# Mutating a minibinder against a Rhodococcus protein kinase

The starting design is a 75-residue minibinder that lays a strand, a helix and nearby loops against a protein kinase from Rhodococcus. The target sequence may represent just one domain of that protein.

Target sequence: MQPPPAAALPPTPKSLPDNGTFKVGADIQPGEYVVSPTASHGYWERLSCLTGDFECIIANGIVQGDGYLTILPGDVAVTVQNVRLTPSANPARTGAPPPQSSGTDGQGFVGVSGARCNSSNPAVALGRTTQSLVVICETGVGRLYYKGVRLSDGASVEIDDPVRTATGFAVTNAGVQYSLSPEALVITEGSNQLASEPMLEYWAE

Starting binder: MKIRVNIVTIENAYDKDGEKLKPITFNFNQEIDKEELEEFKKYFIEALSEVKDKFEKRGYYLEESSLEITYEEVN

In silico complex, binder last:
Amino acid sequence: MQPPPAAALPPTPKSLPDNGTFKVGADIQPGEYVVSPTASHGYWERLSCLTGDFECIIANGIVQGDGYLTILPGDVAVTVQNVRLTPSANPARTGAPPPQSSGTDGQGFVGVSGARCNSSNPAVALGRTTQSLVVICETGVGRLYYKGVRLSDGASVEIDDPVRTATGFAVTNAGVQYSLSPEALVITEGSNQLASEPMLEYWAE
Amino acid sequence: MKIRVNIVTIENAYDKDGEKLKPITFNFNQEIDKEELEEFKKYFIEALSEVKDKFEKRGYYLEESSLEITYEEVN
Repeated sequence: MQPPPAAALPPTPKSLPDNGTFKVGADIQPGEYVVSPTASHGYWERLSCLTGDFECIIANGIVQGDGYLTILPGDVAVTVQNVRLTPSANPARTGAPPPQSSGTDGQGFVGVSGARCNSSNPAVALGRTTQSLVVICETGVGRLYYKGVRLSDGASVEIDDPVRTATGFAVTNAGVQYSLSPEALVITEGSNQLASEPMLEYWAE
Repeated sequence: MKIRVNIVTIENAYDKDGEKLKPITFNFNQEIDKEELEEFKKYFIEALSEVKDKFEKRGYYLEESSLEITYEEVN
């Protein structure tokens, strides 16, 4: 039984309009959703503010078939265009643990929260360099996300929707691409290589 | 034969005054039959164009910085 909030909020309706902006915590609840286009394609944005400013966009996506969206408790709103959101009932899936090595388990790097998968989500790849720890995680609906920690100061990042590549994984955030492979973690912005960190330990499913 | 298609496009973004904003990235990843590849690319370009038009109506101008399309066979 879920404890009631300070002001009882209605549950997320089973059917939300195909177009609109939904306030998280009021119109729609945090959680995992199937994203279904209701026209030839759909579009969604997760928002950190309702001012309409470009910088409010946390993440966005185009969908041409069913896709996935995780709405976080800290999100302010989600905007959709020609998209139906359906709550996912699937529990988080645990994957096979990585080969046992010092300091890792099935969810990432032990004791380093920024390099551990959220909730009970399994890691599907791990990387350690002299400067960084990185993990690729899978949600209960099969969506991937990237988490990375800079070892010098503990700064961390979480980026949605890395893609598998021929040699590993790639993900982009605000014009910065992170490429993870057995050889290196390479960070680029446009044509500029910002870092190339030799890989000390690498595992992927 | 199935293939996994990944499309990543990075768009430079500008406001009405011409001030450069943070770039925005569009990702798309889907498993398709190889025979559907050209139709898939056509639909993605159309979807992207529609989204960019909506950004322009909001006062934001997007200019393609890069477009990468990769394919790999699904075993």

Binder residues Ala13, Leu21, Ile24, Phe55 and Tyr60 gather around target Phe54. Target Ile62 meets Phe26 and Phe28 from the binder's second strand, along with Phe44, Leu48 and Val51 from its helix. On that helix, Glu50 hydrogen-bonds to target His41, and Arg58 forms a salt bridge with target Glu45.

All structures here are predicted, and every outcome comes from scoring their interfaces, not from measurement. Each variant is built on and compared with the template, the best design up to that point.

## F28I

Q: Binder Phe28, in the second strand, rests against target Ile62, Val63 and Gln64. What happens when it becomes isoleucine?

A: F28I is predicted to improve binding greatly, and this variant becomes the template. Ile28 keeps the contacts with target Val63 and Gln64, the binder shifts, and its Thr25 gains a backbone hydrogen bond to target Asn60. A smaller hydrophobic side chain may let the strand settle more comfortably.

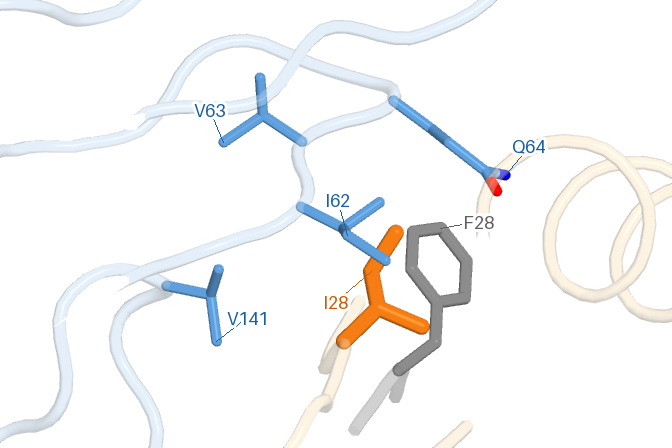
F28I is shown with the old side chain in gray, the new one in orange, and target Ile62, Val63, Gln64 and Val141 in blue. Dashes in these pictures mark polar contacts in a single prediction; some don't hold up in repeat predictions, and the text doesn't count them.

## K22I/N27Y/N29Y

Q: Binder Lys22, in a loop, grazes target Phe54. On the second strand, Asn27 brushes target Ile62 and Asn29 has no lasting partner. How does K22I/N27Y/N29Y fare?

A: It is far inferior by the score. No reliable binding arrangement emerges, so contacts cannot explain the result, and none of the mutations can be singled out.

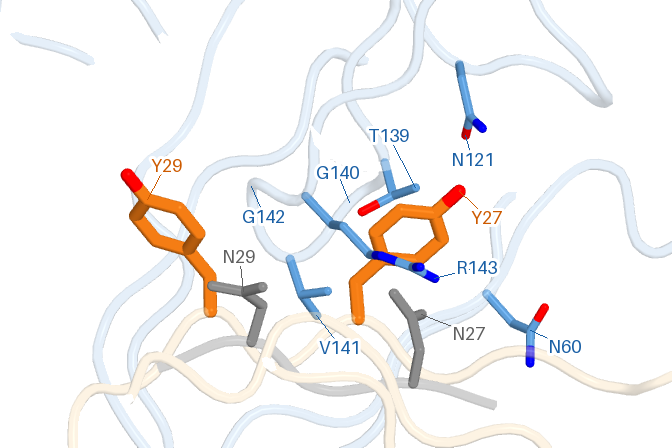
N27Y and N29Y appear near target Asn60, Asn121 and Thr139 through Arg143.

## N6Y

Q: Binder Asn6 lies in the first strand and makes no consistent contact with the target. What is the effect of tyrosine here?

A: The predicted effect is strongly negative. Tyr6 finds no steady partner either, but the binder moves. Its Asn27 and Tyr43 gain hydrogen bonds to the target backbone, while its Ala13 leaves target Phe54, its Ile28 leaves target Gln64, and its Thr25 loses the bond to target Asn60. The cost therefore seems indirect, arising from how the whole binder sits.

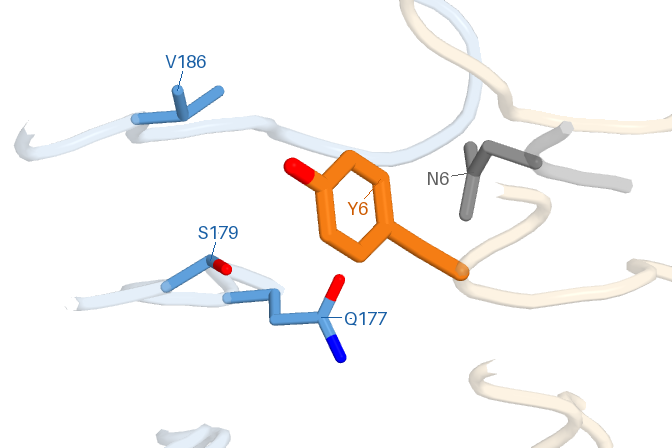
N6Y is shown with target Gln177, Ser179 and Val186.

## I28K

Q: The template's Ile28 sits against target Val63 and Gln64. How does lysine compare at this strand position?

A: Lysine is predicted to destabilize the complex substantially. It only skims target Ile62 through Gly65, and as the binder shifts, its Phe44 loses a backbone hydrogen bond to target Gln64. A flexible, charged chain is probably a poor substitute for isoleucine's compact nonpolar surface.

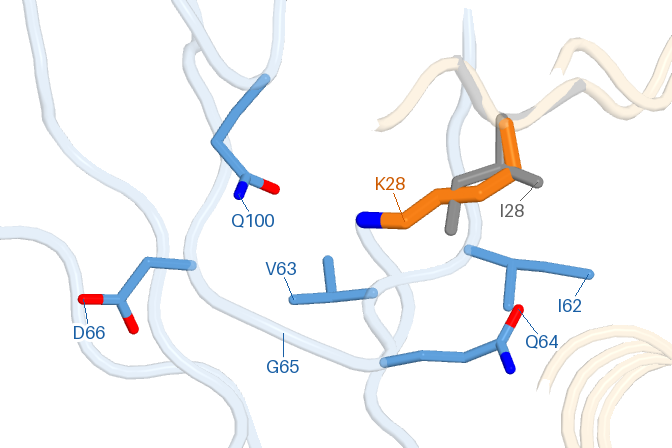
I28K is drawn beside target Ile62 through Asp66 and Gln100.

## F26I

Q: In the second strand, binder Phe26 presses against target Tyr43 and Ile62. What follows from exchanging it for isoleucine?

A: F26I is predicted to impair binding severely, and the binder can no longer be placed with confidence. Both residues are hydrophobic, which suggests that this position also needs the reach or flat face of an aromatic ring.

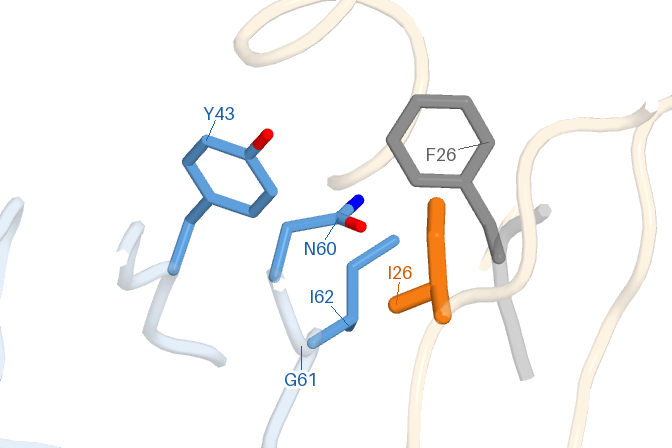
F26I is shown with target Tyr43, Asn60, Gly61 and Ile62.

## L21A

Q: Binder Leu21 reaches from a loop to target Phe54. What does shortening it to alanine do?

A: The variant is markedly inferior by the score. Ala21 hardly reaches the target ring, and no other contacts change. The likely cost is lost hydrophobic packing, since a methyl group covers much less of an aromatic ring than leucine does.

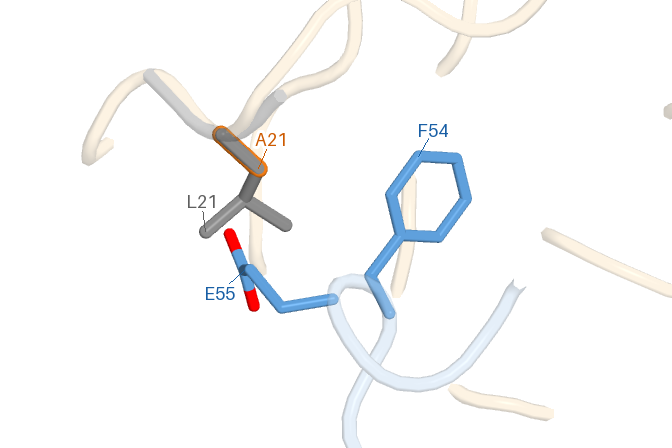
L21A appears next to target Phe54 and Glu55.

## I28R

Q: Binder Ile28, which contacts target Val63 and Gln64, now becomes arginine. How does the complex respond?

A: A large destabilization is predicted. Arg28 retains both contacts and adds a hydrogen bond to the backbone of target Gly65. However, binder Phe44 loses its backbone bond to target Gln64, and binder Lys54 separates from target Gln81. As with lysine, accommodating a long, charged chain seems to disturb the helix's contacts.

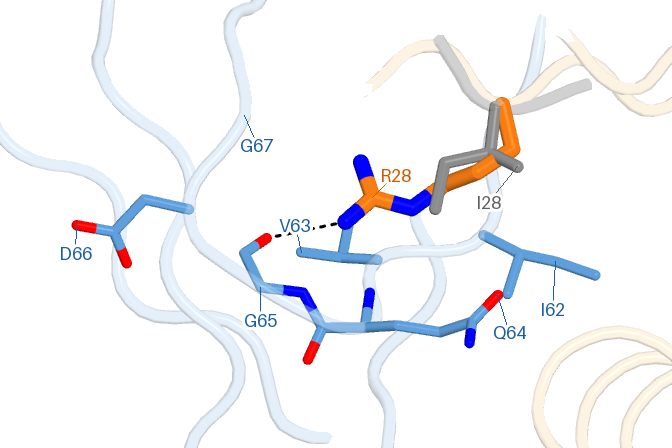
I28R is shown along target Ile62 through Gly67.

## L62E

Q: Binder Leu62, in the third strand, makes only glancing contact with target Phe54. What happens with glutamate in its place?

A: Predicted binding is essentially unchanged, and the template keeps leucine. Glu62 has no persistent target contact. Binder Phe26 and Ile28 gain some packing, while binder Thr25 loses its bond to target Asn60. Position 62 is probably peripheral enough to tolerate a charge.

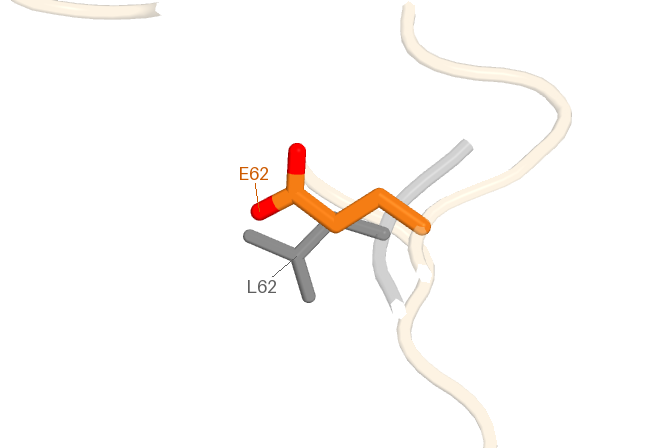
L62E is shown with no target residue near enough to draw.

## A13R/T25I/Q30S

Q: Binder Ala13, in the first strand, contacts target Phe54. In the second, Thr25 makes a backbone hydrogen bond to target Asn60, and Gln30 brushes target Gln64 and Gly65. What does A13R/T25I/Q30S do?

A: Its predicted effect is sharply negative, and no dependable model of the complex results. Arginine could crowd the hydrophobic cluster around target Phe54, but its role cannot be separated from those of the other mutations.

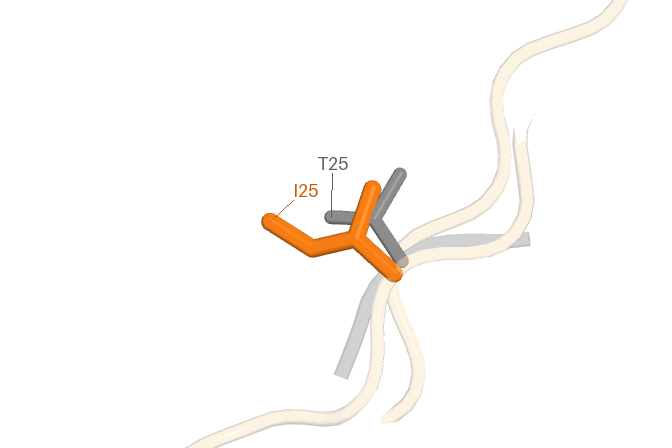
T25I is shown without target residues, as none lies close enough.

## K22P/I28Y/E50D

Q: In the binder, loop residue Lys22 grazes target Phe54, strand residue Ile28 meets target Val63 and Gln64, and helix residue Glu50 hydrogen-bonds to target His41. How does K22P/I28Y/E50D compare?

A: By the score, it is far inferior to the template. Tyr28 contacts target Ile62 through Gln64 and bonds to the backbone of target Gln64 and Gly65, while Pro22 stays marginal. Asp50 touches target His41 without the hydrogen bond, and binder Thr25 loses its bond to target Asn60. Restoring a ring at position 28 may undo the benefit of F28I, although this variant does not isolate that effect.

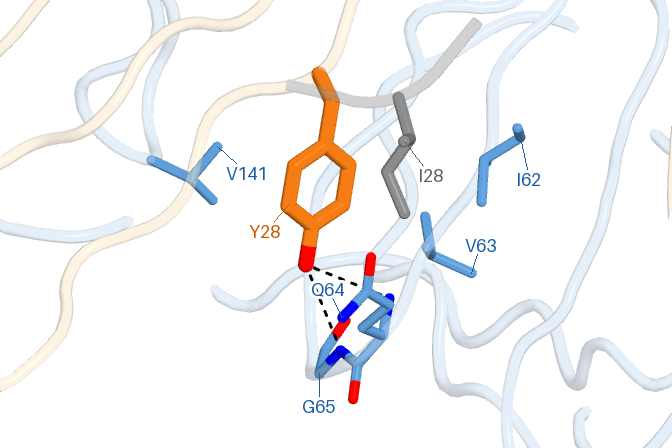
I28Y is drawn with target Ile62 through Gly65 and Val141.

## Y60L

Q: Binder Tyr60, in a loop, lies against target Phe54 and hydrogen-bonds to the backbone of target Gly52 and Phe54. What is the outcome with leucine?

A: Y60L is predicted to impair binding considerably. Leu60 still touches target Phe54, but those hydrogen bonds vanish, the binder shifts, and its Thr25 loses the bond to target Asn60. Tyrosine probably suits this site because its ring packs while its hydroxyl anchors the loop.

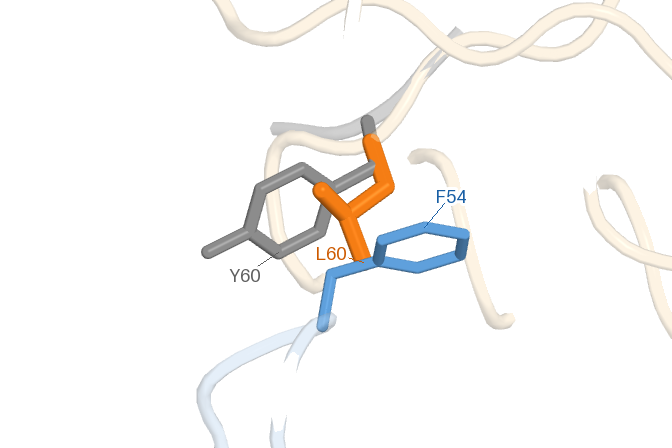
Y60L appears beside target Phe54.

## F26Y/Y43E/F55M

Q: Binder Phe26 contacts target Tyr43 and Ile62. On the helix, the binder's own Tyr43 grazes target Gln64, and its Phe55 rests on target Phe54 and Ile57. What results from F26Y/Y43E/F55M?

A: The variant is superior by the score and becomes the template. Tyr26 hydrogen-bonds to target Asn60 and lies along target Asn60, Gly61 and Ile62. Met55 preserves the contacts with target Phe54 and Ile57, while Glu43 only skims the surface.

The binder also shifts, bringing its Gln30 against target Gly65 and into a hydrogen bond with the backbone of target Asp66. The backbone bonds from binder Thr25 and Phe44 are lost, so neither appears essential. Adding a hydroxyl while keeping the ring at position 26 plausibly helps, but the gain belongs to the three mutations together.

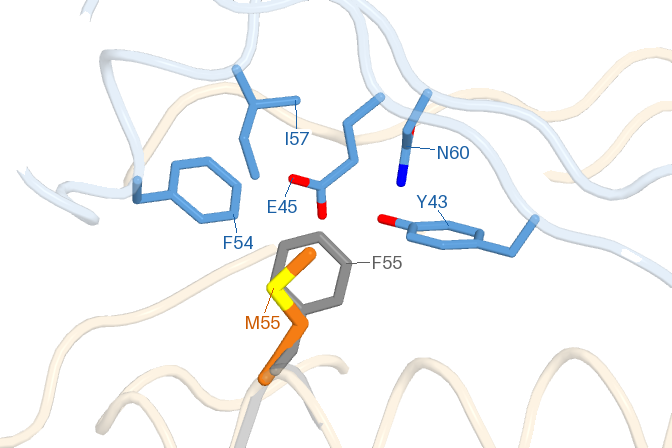
F55M is shown with target Tyr43, Glu45, Phe54, Ile57 and Asn60.

## P23I/R58F/E68P

Q: On the binder's helix, Arg58 pairs with target Glu45. Binder Pro23, in a loop, and Glu68, in the third strand, lack regular target contacts. How does P23I/R58F/E68P perform?

A: It is predicted to destabilize the complex greatly, and the binder's placement becomes uncertain. Phenylalanine cannot form the salt bridge, proline can disrupt a strand, and the loop may loosen without its own proline. Any of these could contribute.

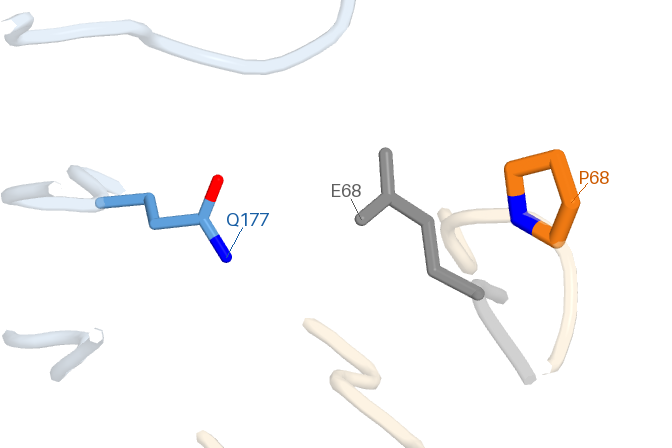
E68P is drawn with target Gln177.

## P23M/A47T/R58Y

Q: Binder Pro23 has no steady target partner, while on the helix Ala47 fits against target His41 and Ile62, and Arg58 pairs with target Glu45. What is the effect of P23M/A47T/R58Y?

A: The predicted effect is heavily negative, with no trustworthy arrangement to inspect. Losing the salt bridge is again a candidate, as is crowding by threonine. Both variants that replace Arg58 also replace Pro23, however, so the arginine's own contribution remains unresolved.

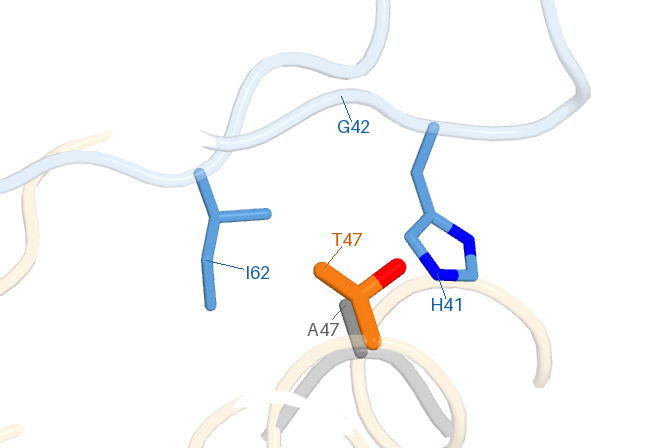
A47T appears with target His41, Gly42 and Ile62.

## P23Q

Q: Binder Pro23, the loop residue without a lasting target contact, is now mutated alone. What does glutamine do?

A: P23Q is predicted to impair binding. Gln23 reaches target Gly175, binder Lys22 meets target Phe54, and binder Phe44 regains its backbone bond to target Gln64. These gains do not explain the decline. Proline may help by restricting the loop's shape.

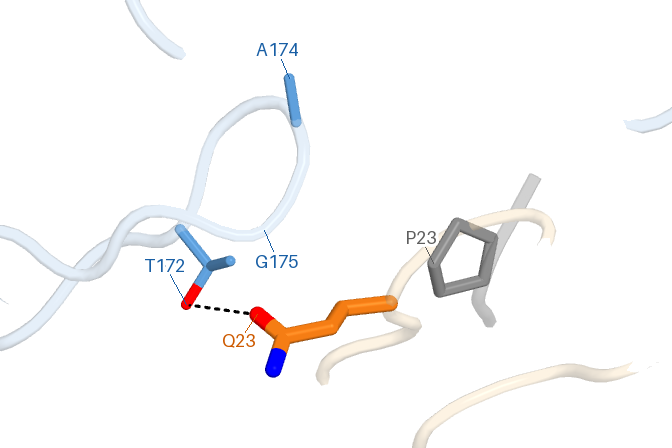
P23Q is shown near target Thr172, Ala174 and Gly175.

## Y26F/N29F/E43Q

Q: Binder Tyr26 bonds to target Asn60 and lies along target Gly61 and Ile62. On the same strand, Asn29 grazes target Val163, while helix residue Glu43 skims target Ser40, His41 and Gln64. Where does Y26F/N29F/E43Q stand?

A: It is much inferior by the score and yields no convincing bound structure. Removing the hydroxyl may matter, but earlier templates dock with phenylalanine at position 26, so that loss alone is an incomplete explanation.

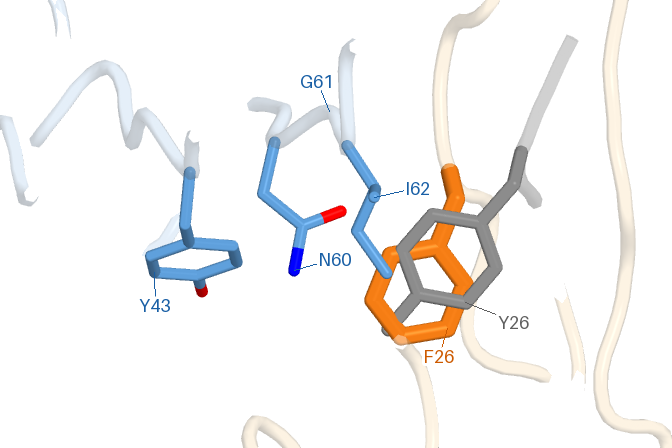
Y26F is drawn with target Tyr43, Asn60, Gly61 and Ile62.

## E50L

Q: Binder Glu50, on the helix, both touches and hydrogen-bonds to target His41. What changes with leucine?

A: The predicted effect is about neutral, and the template keeps glutamate. Leu50 still contacts target His41, and a shift brings binder Glu43 against target Ser40. The hydrogen bond seems dispensable when nonpolar packing takes its place.

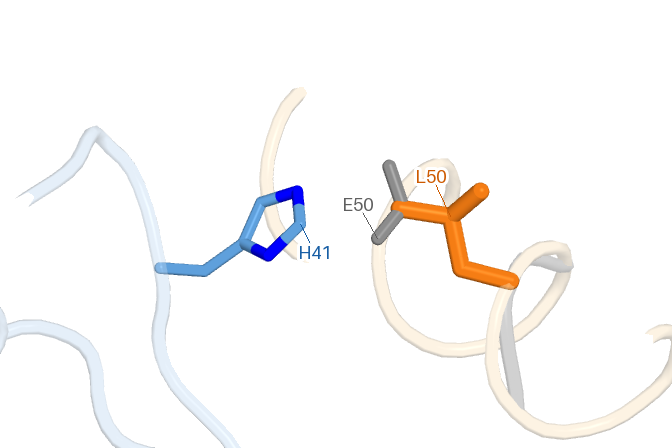
E50L appears beside target His41.

## F26Y/F28I/Y43E/F55M

The best design overall combines F28I with F26Y/Y43E/F55M. It is far superior to the starting design by the score, and its interface is predicted with confidence.

Final binder: MKIRVNIVTIENAYDKDGEKLKPITYNINQEIDKEELEEFKKEFIEALSEVKDKMEKRGYYLEESSLEITYEEVN

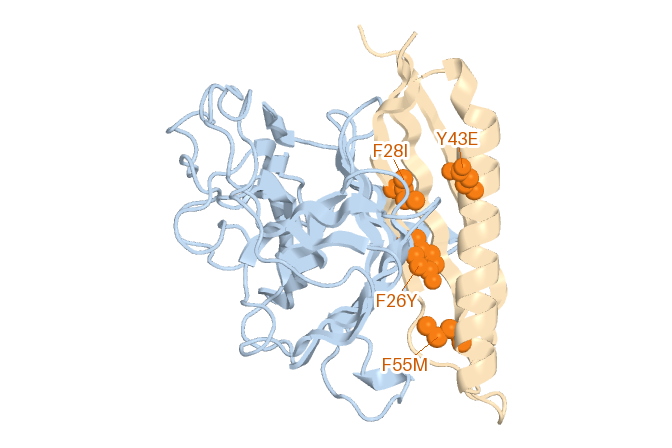
The whole final complex shows the target in pale blue and the binder in pale orange, with the side chains changed by F26Y/F28I/Y43E/F55M as orange spheres.

## What this target wants from a binder

The predictions favor hydrophobic cover over target Phe54 and Ile62. Around Phe54, the binder benefits from leucine's reach at position 21 and from tyrosine's ring and hydroxyl at 60, with Ala13, Ile24 and Met55 completing the cluster. Around Ile62, the preference is for an aromatic ring at binder position 26 and compact, nonpolar isoleucine at 28, alongside the helix's Phe44, Ala47, Leu48 and Val51.

Binder Tyr26, Glu43 and Met55 are favored as a set. Keeping binder Arg58 opposite target Glu45 looks prudent, though it is never tested alone. Binder position 50 tolerates leucine, and 62 tolerates glutamate.

The predictions disfavor a positive charge at binder position 28, alanine at 21, and aliphatic replacements for the rings at 26 and 60. They also favor keeping binder Asn6 and Pro23, which have no steady target contact but may help the interface hold its shape.